# Mutating an antibody Fv against an HTH cro/C1-type domain-containing protein

The target was an HTH cro/C1-type domain-containing protein: MILKNRLKELRARDGLNQSELAKLAGVSRQSISLLERGEYTPSVIIAITIAQIFKEPVENVFSLVEEEE

The starting Fv, numbered sequentially along each chain, was: VH: EVQLVQSGAEVKKPGASVKVSCKASGYTFRKYGIHWVRQAPGQGLEWIGGIFIRIGGSVYRRKFQGRVTMTADTSTSTVYMELSSLRSEDTAVYYCARGEPPNVLEVWGQGTLVTVSS VL: DVQVTQSPSSLSASVGDRVTITCRSSQSLSEDDDDDLLSWYLHKPGKAPQLLIYEASNRASGVPDRFSGSGSGTDFTLTISSLQPEDFATYYCMQSWDVPFTFGQGTKVEIK

All structures and binding effects described here were computed by a predictive model, not measured in a laboratory.

1. Heavy-chain Arg54Ile, in CDR-H2, was predicted to destabilize the complex greatly. The arginine had formed a salt bridge with target Asp14 and hydrogen bonds with target Phe54 and Lys55, despite lying near the like-charged target Arg13. The variant could not be placed reliably, leaving the cause uncertain. The starting design remained the running best.

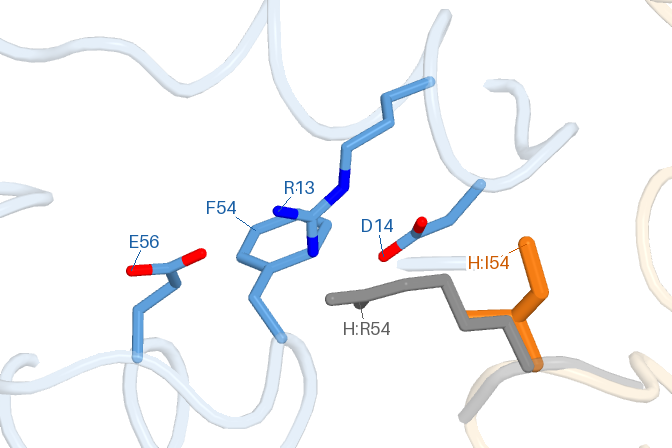
Heavy-chain Arg54Ile, with the old side chain in gray, the new one in orange, and target Arg13, Asp14, Phe54 and Glu56 in blue. Only one of the repeated predictions is pictured each time, with dashes for its possible hydrogen bonds; some don't hold up in repeat predictions, and the text doesn't count them.

2. A large predicted destabilization followed light-chain Val99Trp, in CDR-L3, and the mutation was dropped. Valine had rested against target Ser19 and Glu20, with its backbone hydrogen-bonded to that serine. No dependable arrangement emerged for the variant, but the indole may have been too bulky to sit against this target helix.

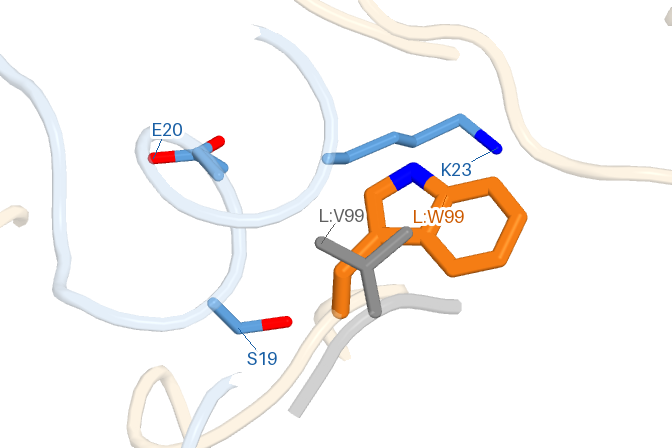
Light-chain Val99Trp beside target Ser19, Glu20 and Lys23.

3. Heavy-chain Arg54Tyr was predicted to destabilize the complex and was not kept. Tyrosine retained the hydrogen bond from its own backbone to target Lys55 and leaned against that residue. It lacked the salt bridge to target Asp14 and the bond to the backbone of target Phe54, although neither loss was established as the cause.

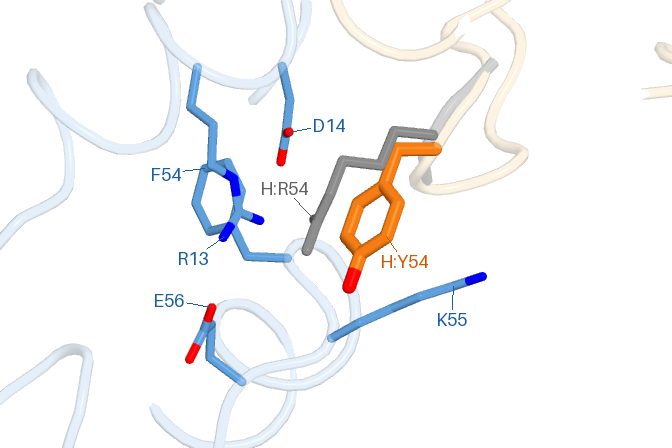
Heavy-chain Arg54Tyr among target Arg13, Asp14, Phe54, Lys55 and Glu56.

4. Heavy-chain Phe52Asn with light-chain Asp34Trp/Phe101Thr was predicted to be strongly destabilizing and was discarded. Heavy-chain Phe52 had covered target Gly15, Leu16 and Glu20, light-chain Phe101 had met target Asn17 and Glu20, and light-chain Asp34 had only grazed target Gln18. Replacing both rings with small polar groups plausibly removed useful packing, but no reliable structure resulted and no single mutation could be blamed.

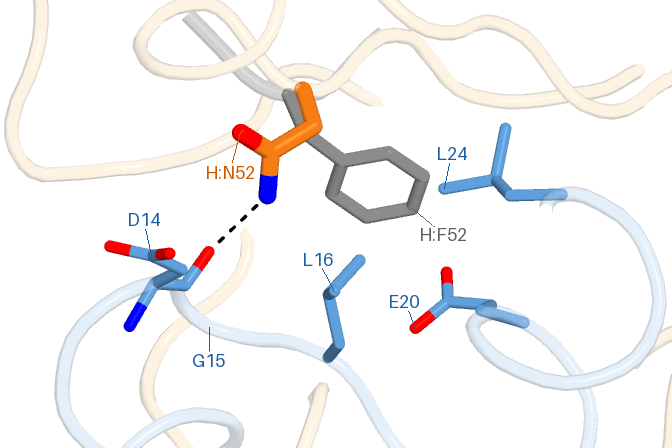
Heavy-chain Phe52Asn with target Asp14, Gly15, Leu16, Glu20 and Leu24.

5. Heavy-chain Ser58Thr left predicted stability essentially unchanged, and the running best stood. Both side chains merely brushed target Leu24 from CDR-H2, so the added methyl group apparently had little to engage.

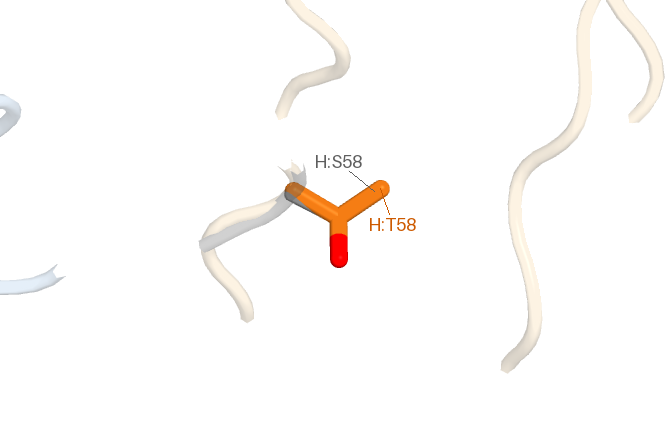
Heavy-chain Ser58Thr, with no target residue near enough to be drawn.

6. Light-chain Trp97Phe, in CDR-L3, was predicted to stabilize the complex and entered the running best. Either ring lay against target Arg29, whose long chain and flat guanidinium group suit an aromatic partner. Elsewhere, light-chain Asp32 lost a hydrogen bond to target Ser33. The smaller ring preserved the local packing, but the contacts did not explain the gain.

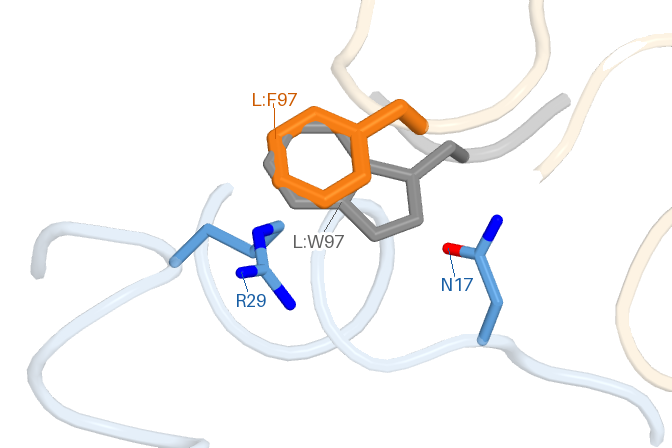
Light-chain Trp97Phe near target Asn17 and Arg29.

7. With heavy-chain Val59Gln, the complex was predicted to become much less stable, so valine stayed. This CDR-H2 residue had nestled against target Lys23 and Leu24. Glutamine instead met target Glu20 and hydrogen-bonded to its backbone, while heavy-chain Phe52 lost contact with target Gly15. The new polar bond seemed a poor exchange for nonpolar packing along the helix.

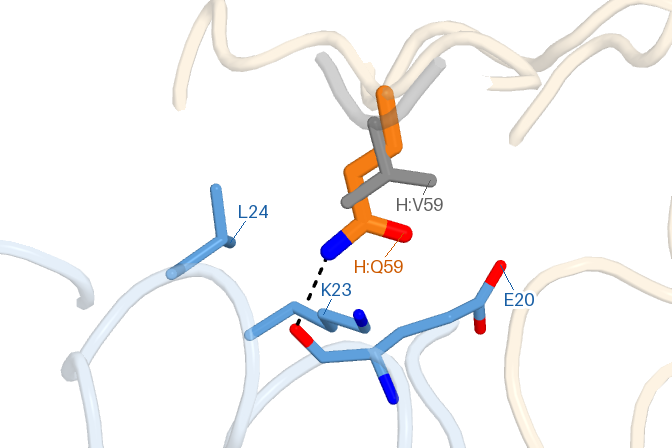
Heavy-chain Val59Gln alongside target Glu20, Lys23 and Leu24.

8. Heavy-chain Arg54Lys was predicted to destabilize the complex severely and was rejected. In the running best, arginine lay along target Arg13 and Asp14 and formed a salt bridge with the latter. Lysine lost those contacts yet stayed near target Arg13, which suggested charge repulsion left without compensation.

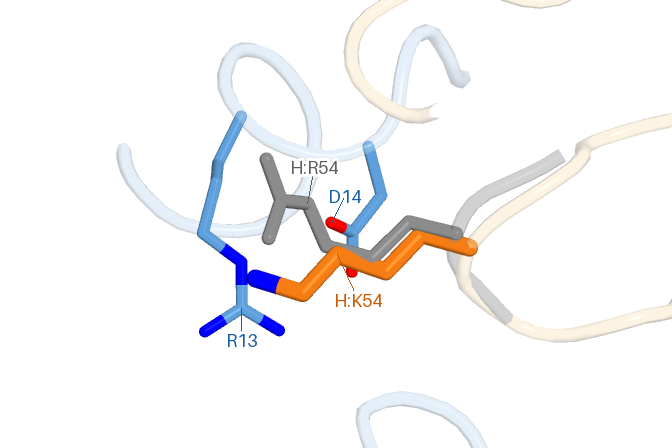
Heavy-chain Arg54Lys next to target Arg13 and Asp14.

9. Stabilization was predicted for light-chain Ser96Thr, which joined light-chain Trp97Phe in the running best. Both serine and threonine hydrogen-bonded to target Asn17 through their backbone, and heavy-chain Phe52 now also reached target Leu24. The branched side chain may have steadied CDR-L3, since it added no direct contact.

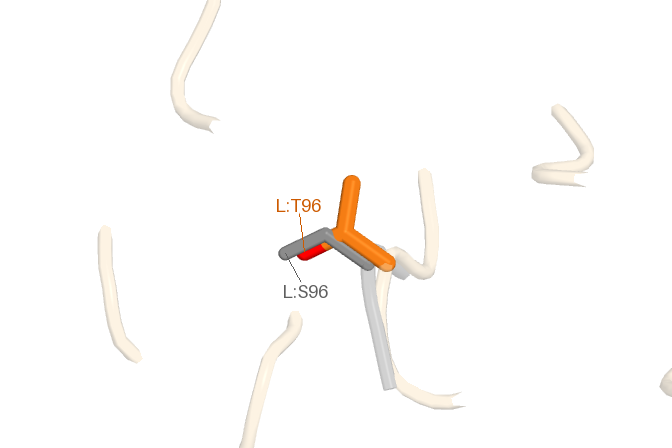
Light-chain Ser96Thr, with no target residue within drawing distance.

10. Light-chain Val99Ile was predicted to destabilize the complex and was set aside. Valine by now touched target Ser19, Glu20 and Lys23. Isoleucine, though larger, lost the lysine contact, and heavy-chain Phe52 parted from target Leu24. Even one extra carbon appeared to disturb the fit.

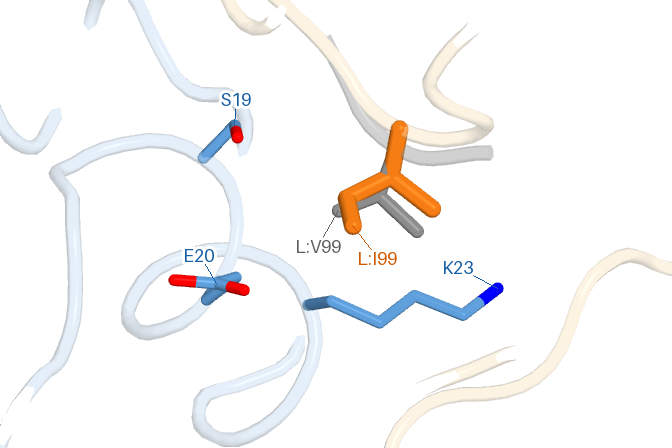
Light-chain Val99Ile with target Ser19, Glu20 and Lys23.

11. Light-chain Val99Trp, retried on the updated running best, was again predicted to be highly destabilizing and was dropped. Valine's fit against target Ser19, Glu20 and Lys23 gave way to a complex that could not be modelled with confidence. The intervening CDR-L3 mutations had apparently made no room for an indole.

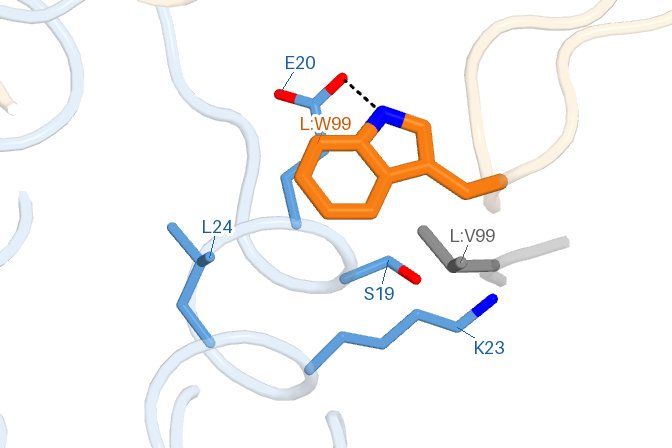
Light-chain Val99Trp near target Ser19, Glu20, Lys23 and Leu24.

12. Heavy-chain Asn103Ser with light-chain Asp98Gly/Val99Gly was predicted to destabilize the complex and was not retained. In CDR-H3, serine lost asparagine's packing against target Asn17 and its hydrogen bond to target Glu20. Light-chain position 98 remained marginal, while light-chain Gly99 only skimmed target Ser19. Light-chain Glu31 traded target Arg29 and Ser33 for target Arg11 and Gln18, heavy-chain Pro101 reached target Ala12, and heavy-chain Phe52 left target Leu24. Sparser contact around target Glu20 was a plausible cause, but the mutations' effects could not be separated.

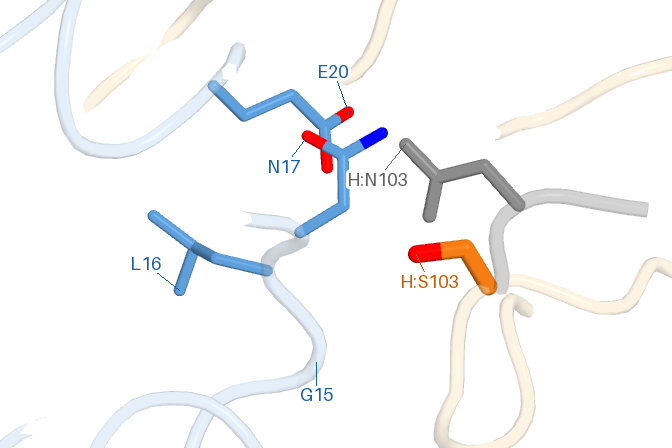
Heavy-chain Asn103Ser beside target Gly15, Leu16, Asn17 and Glu20.

13. Heavy-chain Arg30Thr/Asn103Ala with light-chain Phe101His was predicted to stabilize the complex greatly, and this variant became the running best. Alanine gave up the hydrogen bond to target Glu20, but histidine supplied one while preserving ring contact with that residue. In CDR-H1, threonine lightly touched target Arg13, whereas arginine had made no lasting contact. Heavy-chain Pro101 settled against target Gly15, and heavy-chain Phe52 lost target Leu24. An imidazole probably suited the carboxylate better than a phenyl ring, although no variant isolated its contribution.

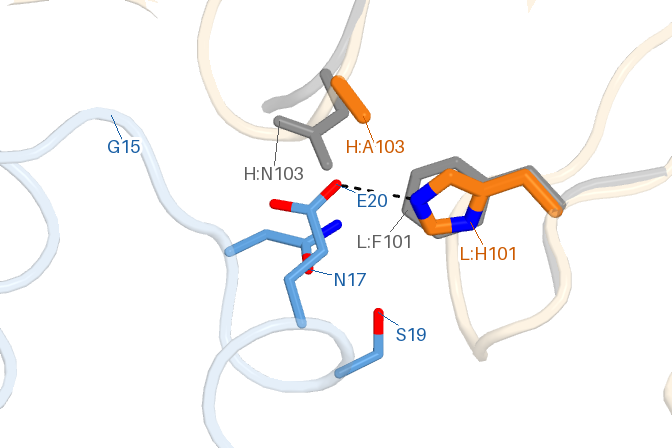
Light-chain Phe101His and heavy-chain Asn103Ala with target Gly15, Asn17, Ser19 and Glu20.

14. For heavy-chain His35Tyr/Phe52Ser/Ile55Arg, the prediction was a severe destabilization, and the variant was discarded. Heavy-chain His35 had scarcely met target Glu20, but the phenylalanine and isoleucine had together covered target Asp14, Gly15, Leu16, Glu20, Ile53 and Phe54. A small polar group and a long charged one probably served this patch poorly, though no trustworthy structure emerged to apportion the loss.

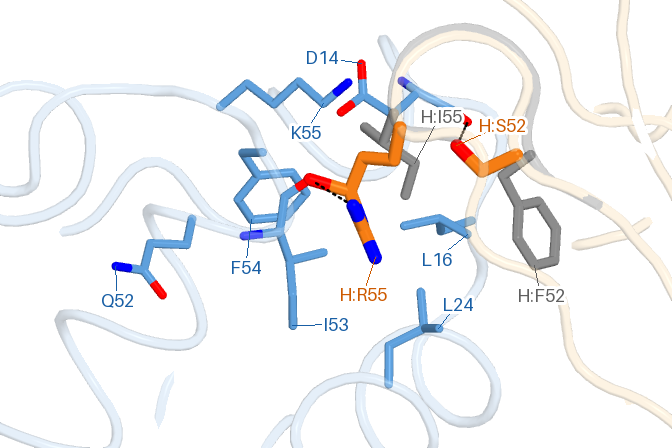
Heavy-chain Phe52Ser/Ile55Arg among target residues including Asp14, Leu16, Leu24, Ile53 and Phe54.

15. Heavy-chain Arg54Gly was predicted to be roughly neutral, and the running best kept arginine. Glycine gave up the salt bridge and made only glancing contact with target Asp14 and Lys55, so the bridge appeared dispensable in this background. Removing the positive charge near target Arg13, without adding a side chain to accommodate, may have offset the loss.

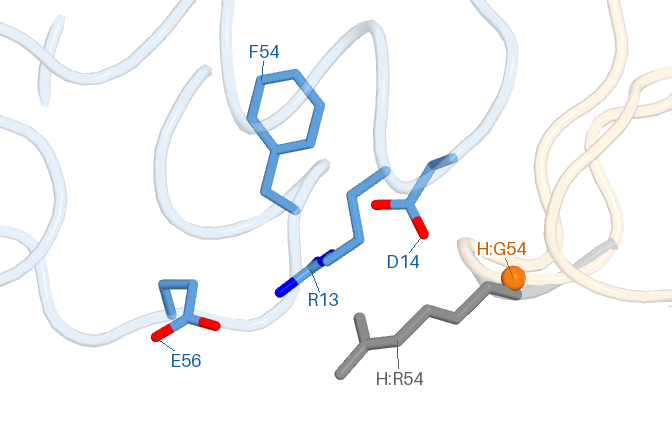
Heavy-chain Arg54Gly near target Arg13, Asp14, Phe54 and Glu56.

16. Light-chain Asp33Gly made no appreciable difference to predicted stability and was not adopted. Neither residue held a persistent target contact at this CDR-L1 position, unlike neighboring light-chain Glu31 and Asp32, which paired with target arginines.

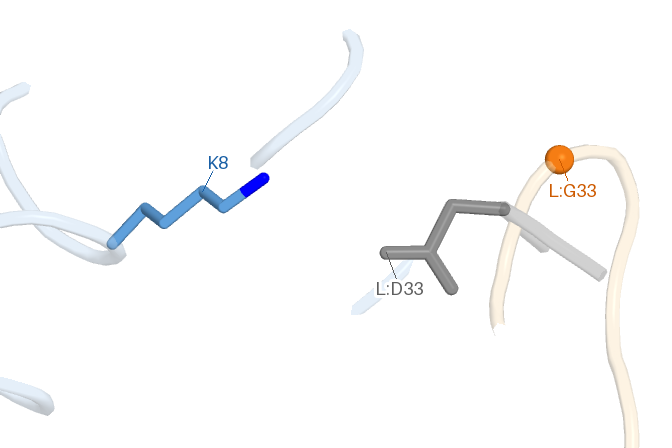
Light-chain Asp33Gly with target Lys8.

The best design overall was variant 13, carrying heavy-chain Arg30Thr/Asn103Ala and light-chain Ser96Thr/Trp97Phe/Phe101His. Its interface was modelled with confidence, and its complex was predicted to be far more stable than the starting one.

Its sequence was: VH: EVQLVQSGAEVKKPGASVKVSCKASGYTFTKYGIHWVRQAPGQGLEWIGGIFIRIGGSVYRRKFQGRVTMTADTSTSTVYMELSSLRSEDTAVYYCARGEPPAVLEVWGQGTLVTVSS VL: DVQVTQSPSSLSASVGDRVTITCRSSQSLSEDDDDDLLSWYLHKPGKAPQLLIYEASNRASGVPDRFSGSGSGTDFTLTISSLQPEDFATYYCMQTFDVPHTFGQGTKVEIK

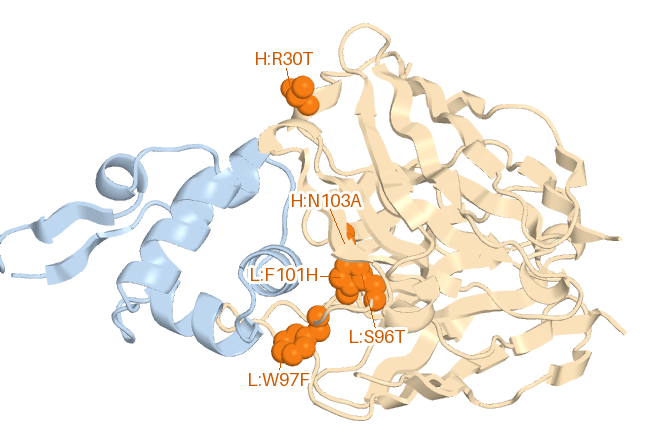
The whole final complex, with the target in pale blue, the binder in pale orange, and side chains that differ from the start as orange spheres.

Against this target, the predictions favored nonpolar packing bordered by polar contacts. Heavy-chain Phe52, Ile55 and Val59 covered the surface around target Leu16, Leu24 and Ile53, while heavy-chain Pro101 and Pro102 met the target loop at Gly15 and Asn17. In the light chain, the preferred residues were threonine at 96, phenylalanine at 97 against target Arg29, and a compact valine at 99. Light-chain His101, favored as part of a combination, offered target Glu20 a hydrogen-bonding ring, and the acidic light-chain Glu31 and Asp32 matched target Arg29 and Arg37.

The predictions disfavored enlarging light-chain Val99, placing glutamine at heavy-chain position 59, and combinations that made heavy-chain Phe52 or Ile55 polar. Heavy-chain position 54 accepted arginine or, in the final background, glycine, whereas isoleucine, tyrosine and even the similarly charged lysine were predicted to destabilize the complex.